The target is an Smr domain-containing protein from the Terrabacteria group, and the sequence used here may be a single domain of it.

Target sequence: MYRVDLHLKGETTESALYHLKQAIALSRKQHEKVLCAIVGYGSRGGTHKIQTAVLQELAVLKEKKQVKDYIIGSDMDLFSPRYQQLKGKEWIPEEVKRAKNPGEVIIIL

The site takes in the target's N-terminal strand, the loops on either side, one face of a helix and part of another strand. The binder is a 125-residue nanobody, numbered sequentially rather than by an antibody scheme.

Starting nanobody: QVQLVESGGGLVQAGGSLRLSCAASGRTSSLAATGWFRQAPGKEREFVAAINLRGGSTYYADSVKGRFTISRDNAKNTVYLQMNSLKPEDTAVYYCAARTIPFIPYDDRNVYDYWGQGTQVTVSS

Folding the sequences together gives this model.
Amino acid sequence: MYRVDLHLKGETTESALYHLKQAIALSRKQHEKVLCAIVGYGSRGGTHKIQTAVLQELAVLKEKKQVKDYIIGSDMDLFSPRYQQLKGKEWIPEEVKRAKNPGEVIIIL
Amino acid sequence: QVQLVESGGGLVQAGGSLRLSCAASGRTSSLAATGWFRQAPGKEREFVAAINLRGGSTYYADSVKGRFTISRDNAKNTVYLQMNSLKPEDTAVYYCAARTIPFIPYDDRNVYDYWGQGTQVTVSS
């Protein structure tokens, strides 16, 4: 599973979205099924701007069928309706599911 | 759009030192990481070291940790690999590689966009 760091020091939302789209394209070229985007570990509730922008872009990409699905790491709970509806969850590594990292967005390609 | 040129290779006795340079030209401001890989005859290209060009974090293969140091000079758009305590098993062609995408981990050669032509390092016993 590839990981892309979108919350580097000084990263703007525009730059993060550019890197996200490039990472999706390269991951698909390499036949990867899952991509992890690191959007922040905010001690005060996360890096809201980058996470919000990434989720908004992924919603657009999913509507265009350019990604299959996506989920915030903290929603990887067997009793979560979002997780139960997630397409392609069988491809997510078990250690990632158990970590439930709120600073990550898991993208199904 | 980015060209990488390695230099500093050569023949050295075991226990000796070499410093490799990787000079980048073109649209170098887009680079997120630079790394070194090596390939011995009959072997696959393997990871040696990488540096995150934004934060300066460094990464090393276990086989070179403690002996090799990767560093950079931003003014010259150049990344260096200082190789100390060289062993015959370090003999290989060393390749500089760079990428624009801030992927983790740094040791997957498939995520590097640009490659140099390589420089030969030969360590005699």
């Amino acid at each position: 599973m590839y990981r892309v760091d979108l919350h580097l020091k000084g990263e703007t939302t525009e730059s993060a979205l550019y890197h996200l789209k490039q990472a999706i394209a390269l991951s698909r070229k390499q036949h990867e099924k899952v991509l992890c985007a690191i959007v922040g570990y905010g001690s005060r509730g996360g890096t809201h701007k980058i996470q919000t922008a990434v989720l908004q872009e992924l919603a657009v990409l999913k509507e265009k069928k350019q990604v299959k699905d996506y989920i915030i790491g903290s929603d990887m709970d067997l009793f979560s309706p979002r997780y139960q509806q997630l397409k392609g969850k069988e491809w997510i590594p078990e250690e990632v599911k158990r970590a439930k990292n709120p600073g990550e967005v898991i993208i199904i390609l | 759009q980015v060209q990488l040129v390695e230099s500093g290779g050569g023949l050295v006795q075991a226990g000796g030192s070499l410093r490799l340079s990787c000079a980048a030209s073109g649209r170098t401001s887009s680079l997120a990481a630079t790394g070194w890989f090596r390939q011995a005859p009959g072997k696959e290209r393997e990871f040696v070291a990488a540096i995150n060009l934004r934060g300066g974090s460094t990464y090393y293969a276990d086989s070179v940790k403690g002996r090799f140091t990767i560093s950079r000079d931003n003014a010259k758009n150049t990344v260096y690999l200082q190789m100390n305590s060289l062993k015959p098993e370090d003999t290989a062609v060393y390749y500089c590689a760079a990428r624009t995408i801030p992927f983790i981990p740094y040791d997957d050669r498939n995520v590097y966009d640009y490659w140099g032509q390589g420089t030969q390092v030969t360590v005699s016993s």

All structures and outcomes here are computed, not measured, with each replacement's effect inferred from the predicted interface. The starting design, which has no reliable placement on the target, is the current lead until a variant improves on it.

Predicted result for P102Q, in the binder's CDR3: a setback. With either proline or glutamine here the nanobody lacks a well-defined binding mode, so contacts cannot explain the difference. Pro102 stays.

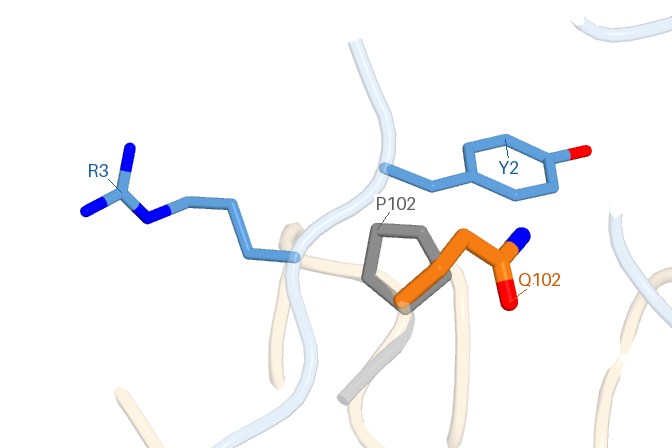
P102Q near target Tyr2 and Arg3, with the old binder laid onto the new pose, the old side chain gray, the new one orange and target residues blue. Here and below, any dashes link polar atoms that lie close in one sampled model; only those that persist from model to model count as bonds in the text.

The I101E variant's predicted affinity sinks below that of the current lead. This CDR3 replacement trades a hydrocarbon side chain for a charged one, which is generally costly to bury. Neither complex is modelled reliably enough to confirm that explanation, and Ile101 stays.

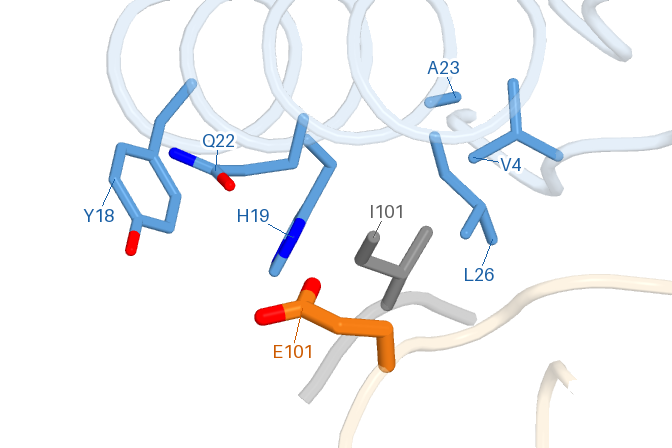
I101E with target Val4, Tyr18, His19, Gln22, Ala23 and Leu26.

The P105N replacement, also in CDR3, greatly enhances predicted affinity. Where the proline design has no settled position, binder Asn105 hydrogen-bonds to the backbone of target Met1 and Arg3 and rests against target Tyr2. Proline cannot donate hydrogen bonds and restricts the backbone, so asparagine plausibly both frees the loop and ties it to the target's N-terminus. This variant becomes the current lead.

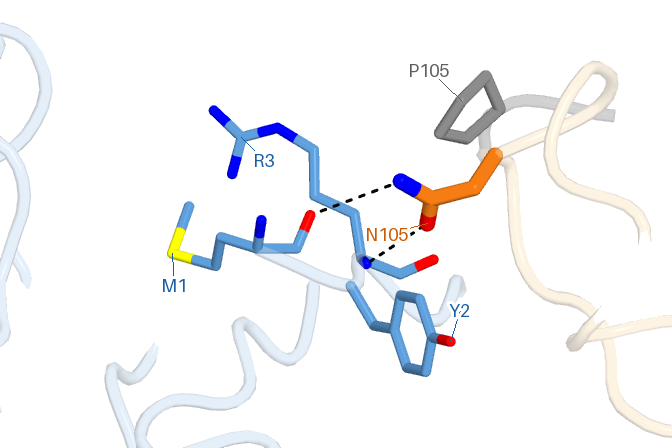
P105N with target Met1, Tyr2 and Arg3.

Variant N105W is modelled as a severely compromised binder. Tryptophan lies against target Met1 and Tyr2 but makes none of asparagine's hydrogen bonds. Elsewhere, binder Asp108 gains a hydrogen bond and packing with target Tyr2, while binder Arg54 loses its salt bridge to target Glu11. A bulky ring seems a poor substitute for a small amide beside this stretch of backbone, and Asn105 is kept.

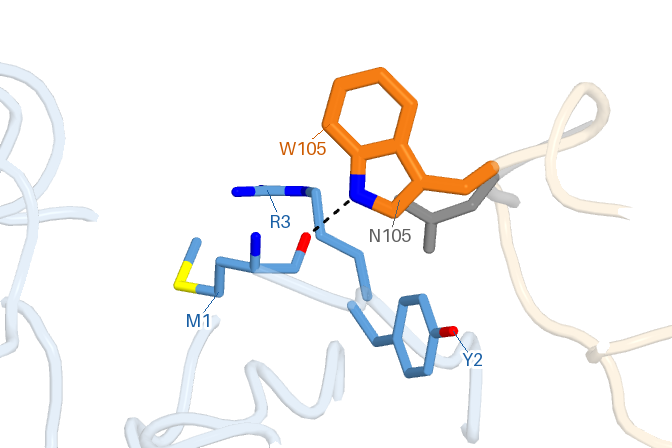
N105W with target Met1, Tyr2 and Arg3.

The modelled interaction of the V111N variant loses strength against the current lead. Both side chains at this CDR3 position touch target Tyr2, so the contacts alone do not explain the loss. A polar amide may be a poorer partner for the aromatic ring than valine, which stays.

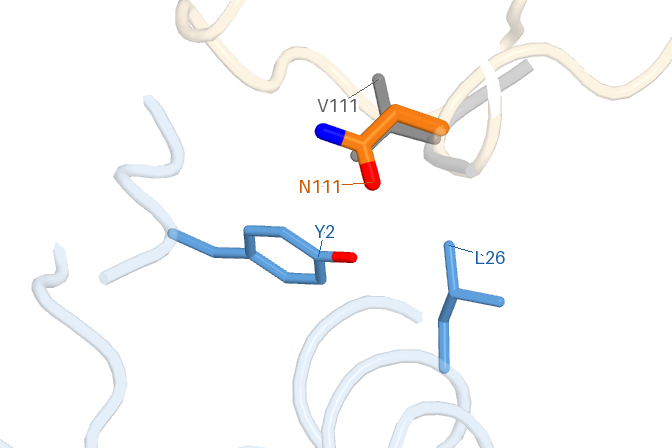
V111N with target Tyr2 and Leu26.

A32V in CDR1, G55D in CDR2 and N105I in CDR3, made together, are predicted to improve binding. Binder positions 32 and 55 have no consistent target contact before or after, and Ile105 gives up the hydrogen bonds and only grazes target Tyr2. Binder Ile104 now meets target Asp5 and binder Asp108 hydrogen-bonds to target Tyr2, while the salt bridge from binder Arg54 to target Glu11 is lost. No single replacement can take the credit, and all three pass into the current lead.

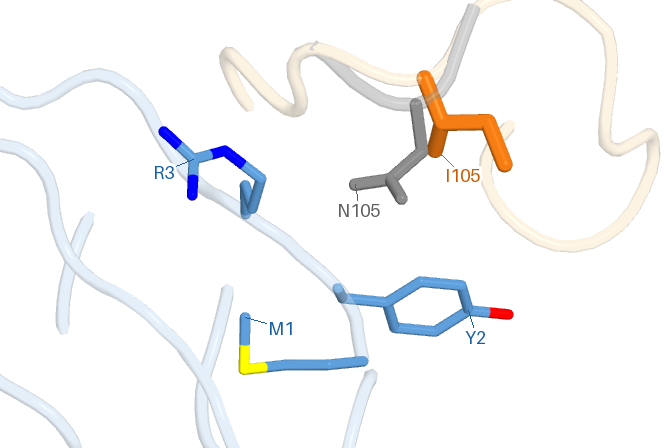
N105I with target Met1, Tyr2 and Arg3.

Predicted result for R99Q: an improvement. Neither residue at this position near the start of CDR3 holds a contact with the target. However, binder Asn110 gains a hydrogen bond to target Gln30, and binder Ile104 stops packing against target Arg3. The effect is probably indirect, perhaps through loop shape or the removal of a positive charge. Gln99 is carried forward.

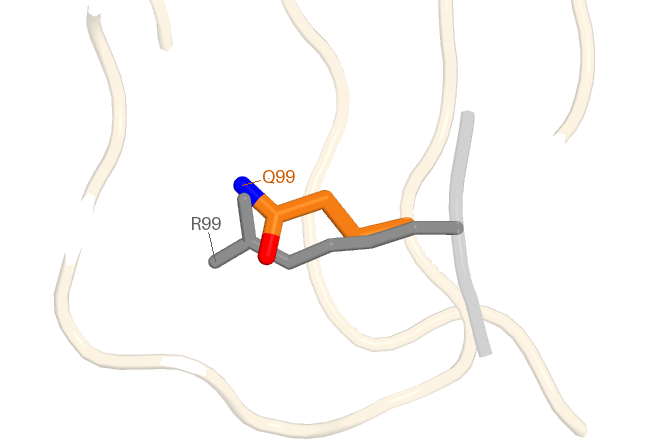
R99Q, with no target residue near enough to be drawn.

The I104L variant's computed affinity stays about level with the current lead. Both isomers make a main-chain hydrogen bond from CDR3 to the backbone of target Arg3 and lie against target Asp5 and Ile38. The position of the side-chain branch seems to matter little, and Ile104 is retained.

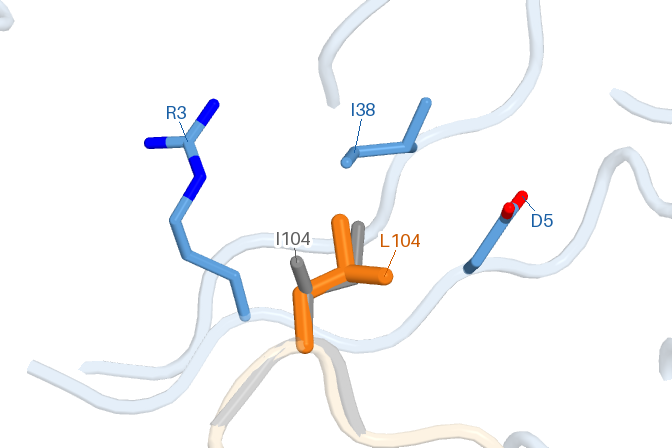
I104L with target Arg3, Asp5 and Ile38.

The P102A replacement is roughly neutral for predicted affinity. Proline nestles against target Val4, Leu8 and His19, whereas alanine touches Asp5 and Leu8, and both keep the backbone hydrogen bond to Asp5. Binder Ile101 slips off target Ala23 and Leu26, and binder Ile104 off Asp5. New packing of binder Arg54 against target Leu8 may partly compensate. Pro102 stays.

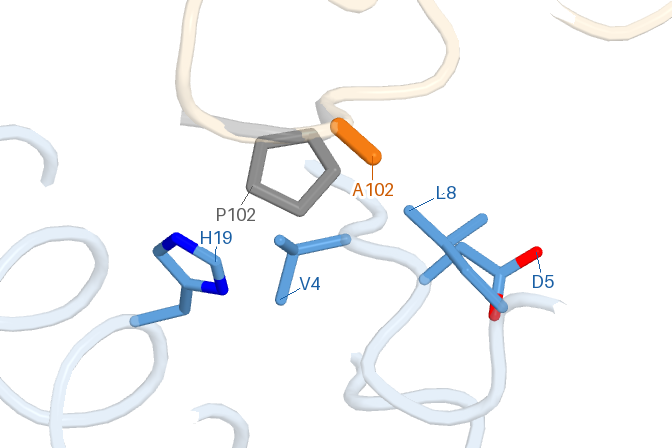
P102A with target Val4, Asp5, Leu8 and His19.

Variant V111W behaves in the prediction as a much weaker binder. Tryptophan keeps valine's contact with target Tyr2 and also reaches Gln30. Meanwhile binder Ile101 loses target Leu26, binder Ile104 loses target Ile38, and binder Asp108 loses its hydrogen bond to Tyr2. The large ring seems to make room for itself at the expense of the rest of CDR3, so Val111 remains.

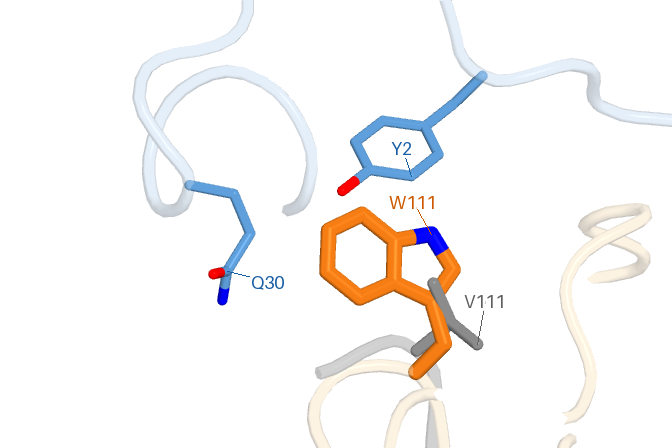
V111W with target Tyr2 and Gln30.

The modelled interaction of the F103L variant keeps about the strength of the current lead. This CDR3 phenylalanine spans target Tyr2, Val4, Ala23 and Leu26, of which leucine retains only Val4. Binder Val111 picks up target Leu26 and binder Arg54 picks up target Leu8, which may offset the smaller side chain. Phe103 is kept.

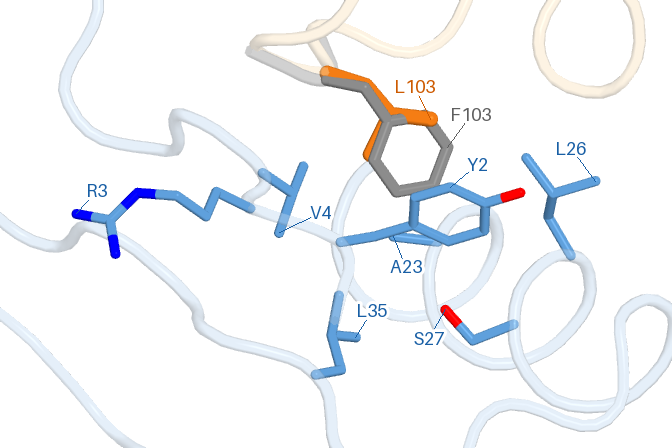
F103L among target residues including Tyr2, Val4, Ala23 and Leu26.

P102H is predicted to impair binding. Histidine keeps the backbone hydrogen bond to target Asp5 and touches Asp5 and Leu8, but loses proline's contacts with Val4 and His19. Binder Ile101 comes away from target Ala23 and Leu26, and binder Ile104 shifts its packing from target Asp5 to Arg3. Alanine shows similar losses without a penalty, so histidine's bulk or polarity may be the difference. The current lead is unchanged.

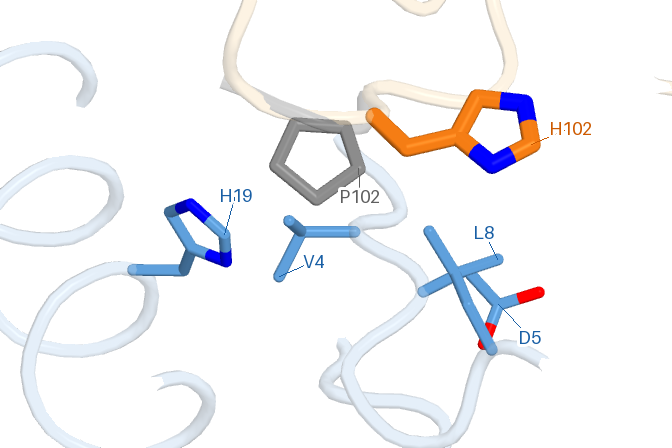
P102H with target Val4, Asp5, Leu8 and His19.

Predicted result for R54F, in CDR2: a neutral change. In the current lead, arginine only brushes target Leu8 and Lys9, while phenylalanine settles against Leu8. That hydrophobic contact brings no evident gain, suggesting that this position contributes little in this background. Arg54 stays.

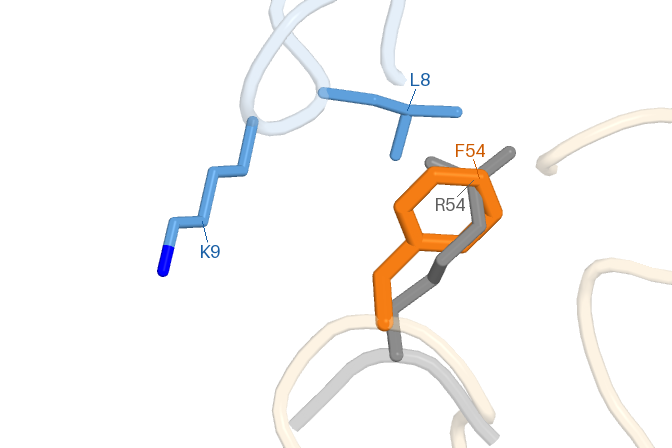
R54F with target Leu8 and Lys9.

The I101W variant's predicted affinity falls far below that of the current lead. Isoleucine fits against Gln22, Ala23 and Leu26 on the target helix, whereas with tryptophan the nanobody can no longer be placed reliably. This helix face probably lacks room for an indole ring, and Ile101 is retained.

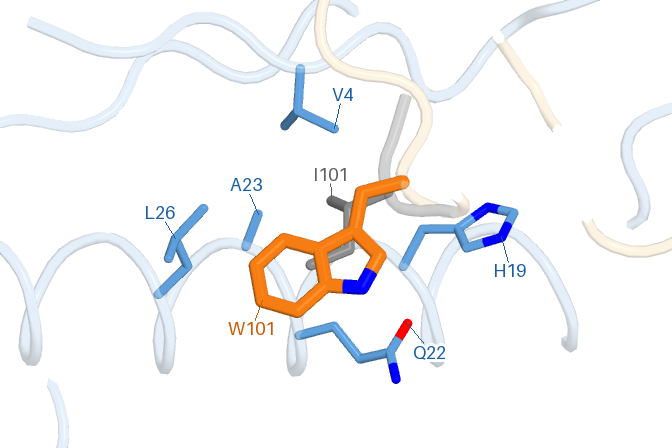
I101W with target Val4, His19, Gln22, Ala23 and Leu26.

The I105N replacement enhances predicted affinity. Isoleucine offers only packing against target Tyr2, which asparagine keeps while restoring hydrogen bonds to the backbone of target Met1 and Arg3. Binder Ile104 also moves its packing from target Asp5 to Arg3. The result suggests that the earlier triple replacement gained from A32V, G55D or both, although R99Q has since altered the background. Asn105 joins the current lead.

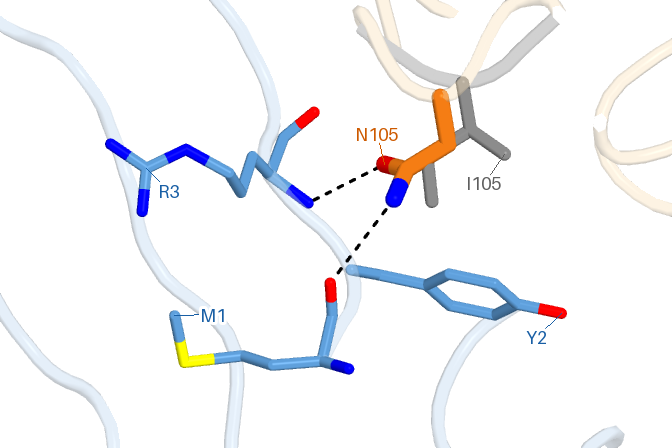
I105N with target Met1, Tyr2 and Arg3.

Variant V32T is modelled as a binder about equivalent to the current lead. Valine and threonine have similar shapes, and each only skims target Leu8 from CDR1. The added hydroxyl appears to matter little at so marginal a contact, and Val32 stays.

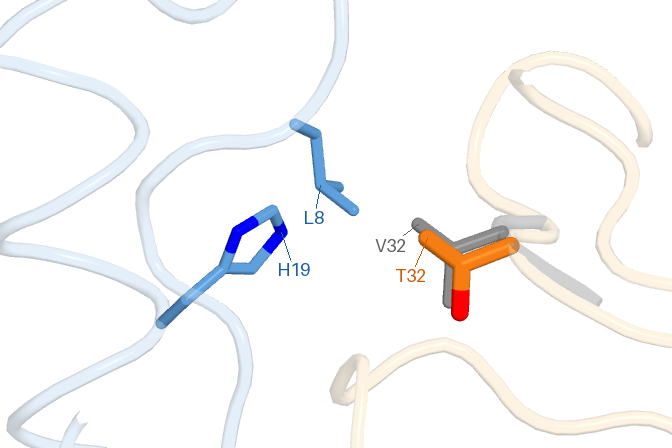
V32T with target Leu8 and His19.

The computed interaction of the N110Y variant holds roughly the strength of the current lead. Both asparagine and tyrosine lean on target Gln30 from CDR3. Tolerance of the larger ring suggests an open position at the rim of the interface. Asn110 is kept.

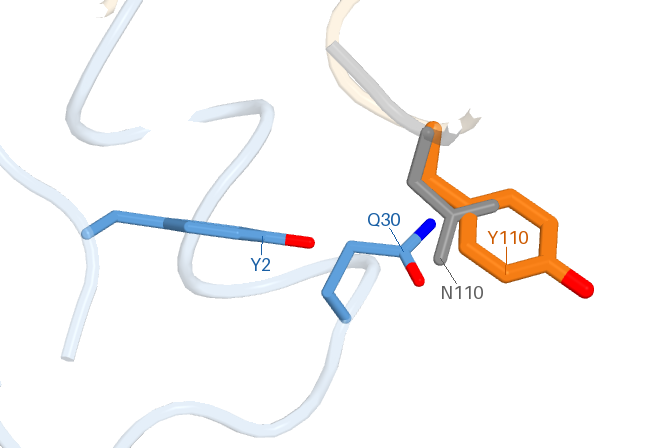
N110Y with target Tyr2 and Gln30.

D108L appears to have little effect on predicted binding. This CDR3 aspartate makes only glancing contact with target Tyr2 in the current lead, and leucine sits more fully against the ring. Neither the charge nor the extra packing seems decisive, so Asp108 remains.

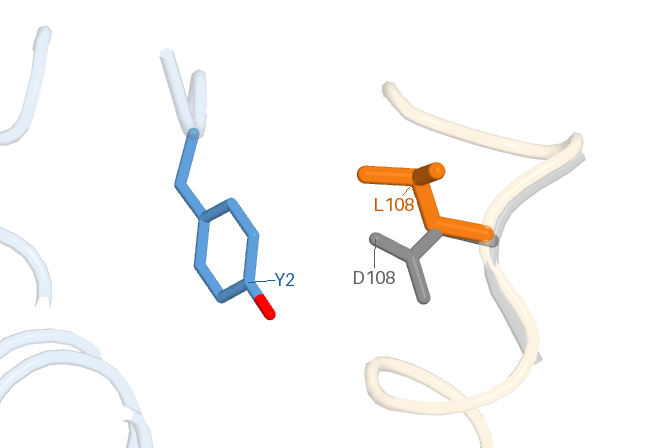
D108L with target Tyr2.

Predicted result for P102V: a large setback. Valine keeps the backbone hydrogen bond to target Asp5 and touches Asp5 and Leu8, but gives up Val4 and His19. Binder Ile101 shifts from target Ala23 and Leu26 to His19. These changes resemble those with alanine and do not explain the size of the drop, though valine's branching close to the backbone may strain the loop. Pro102 stays.

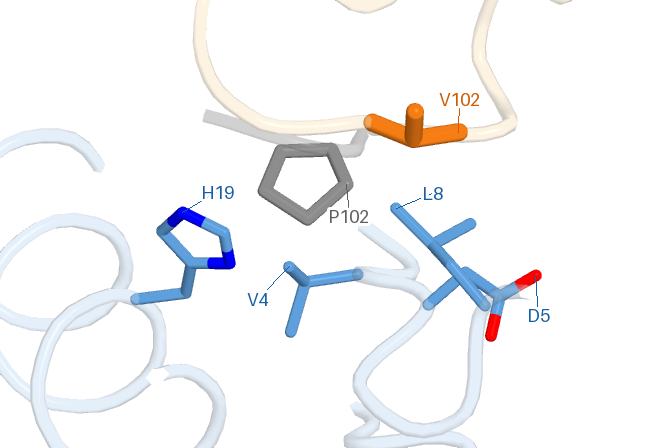
P102V with target Val4, Asp5, Leu8 and His19.

The best design overall is the I105N variant, which differs from the start by A32V, G55D, R99Q and P105N. It has a confidently modelled interface and is predicted to bind far better than the starting nanobody.

Final nanobody: QVQLVESGGGLVQAGGSLRLSCAASGRTSSLVATGWFRQAPGKEREFVAAINLRDGSTYYADSVKGRFTISRDNAKNTVYLQMNSLKPEDTAVYYCAAQTIPFINYDDRNVYDYWGQGTQVTVSS

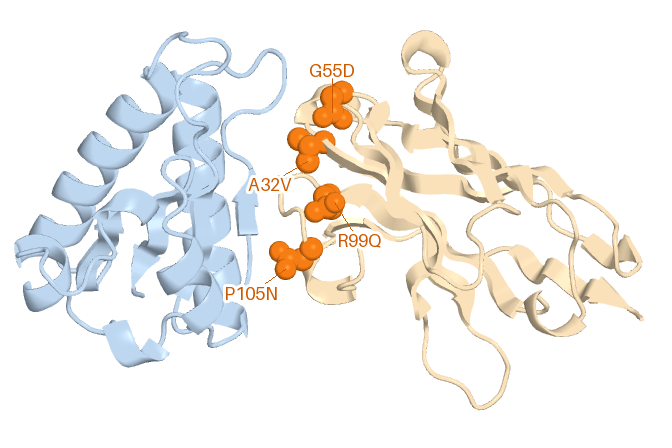
The whole final complex, with the target pale blue, the binder pale orange and the side chains that differ from the start as orange spheres.

For this target, the predictions favor a CDR3 that pairs with the N-terminal strand while laying hydrophobic side chains against the helix. Binder residues 101 to 105 carry the interface. The backbones of positions 102 and 104 hydrogen-bond to target Asp5 and Arg3, respectively, and asparagine at 105 extends that network to the backbone of Met1 and Arg3. Position 101 favors an aliphatic side chain such as isoleucine against the helix, and 102 a compact proline or alanine. Hydrophobic residues suit 103 (phenylalanine or leucine) and 104 (isoleucine or leucine), and a small nonpolar valine at 111 suits target Tyr2.

Outside this core, the predictions prefer glutamine to arginine at binder position 99, while positions 32, 54, 108 and 110 tolerate the single replacements tried. They disfavor tryptophan at 101, 105 or 111, glutamate at 101, proline or isoleucine in place of Asn105, asparagine at 111, and glutamine, histidine or valine at 102.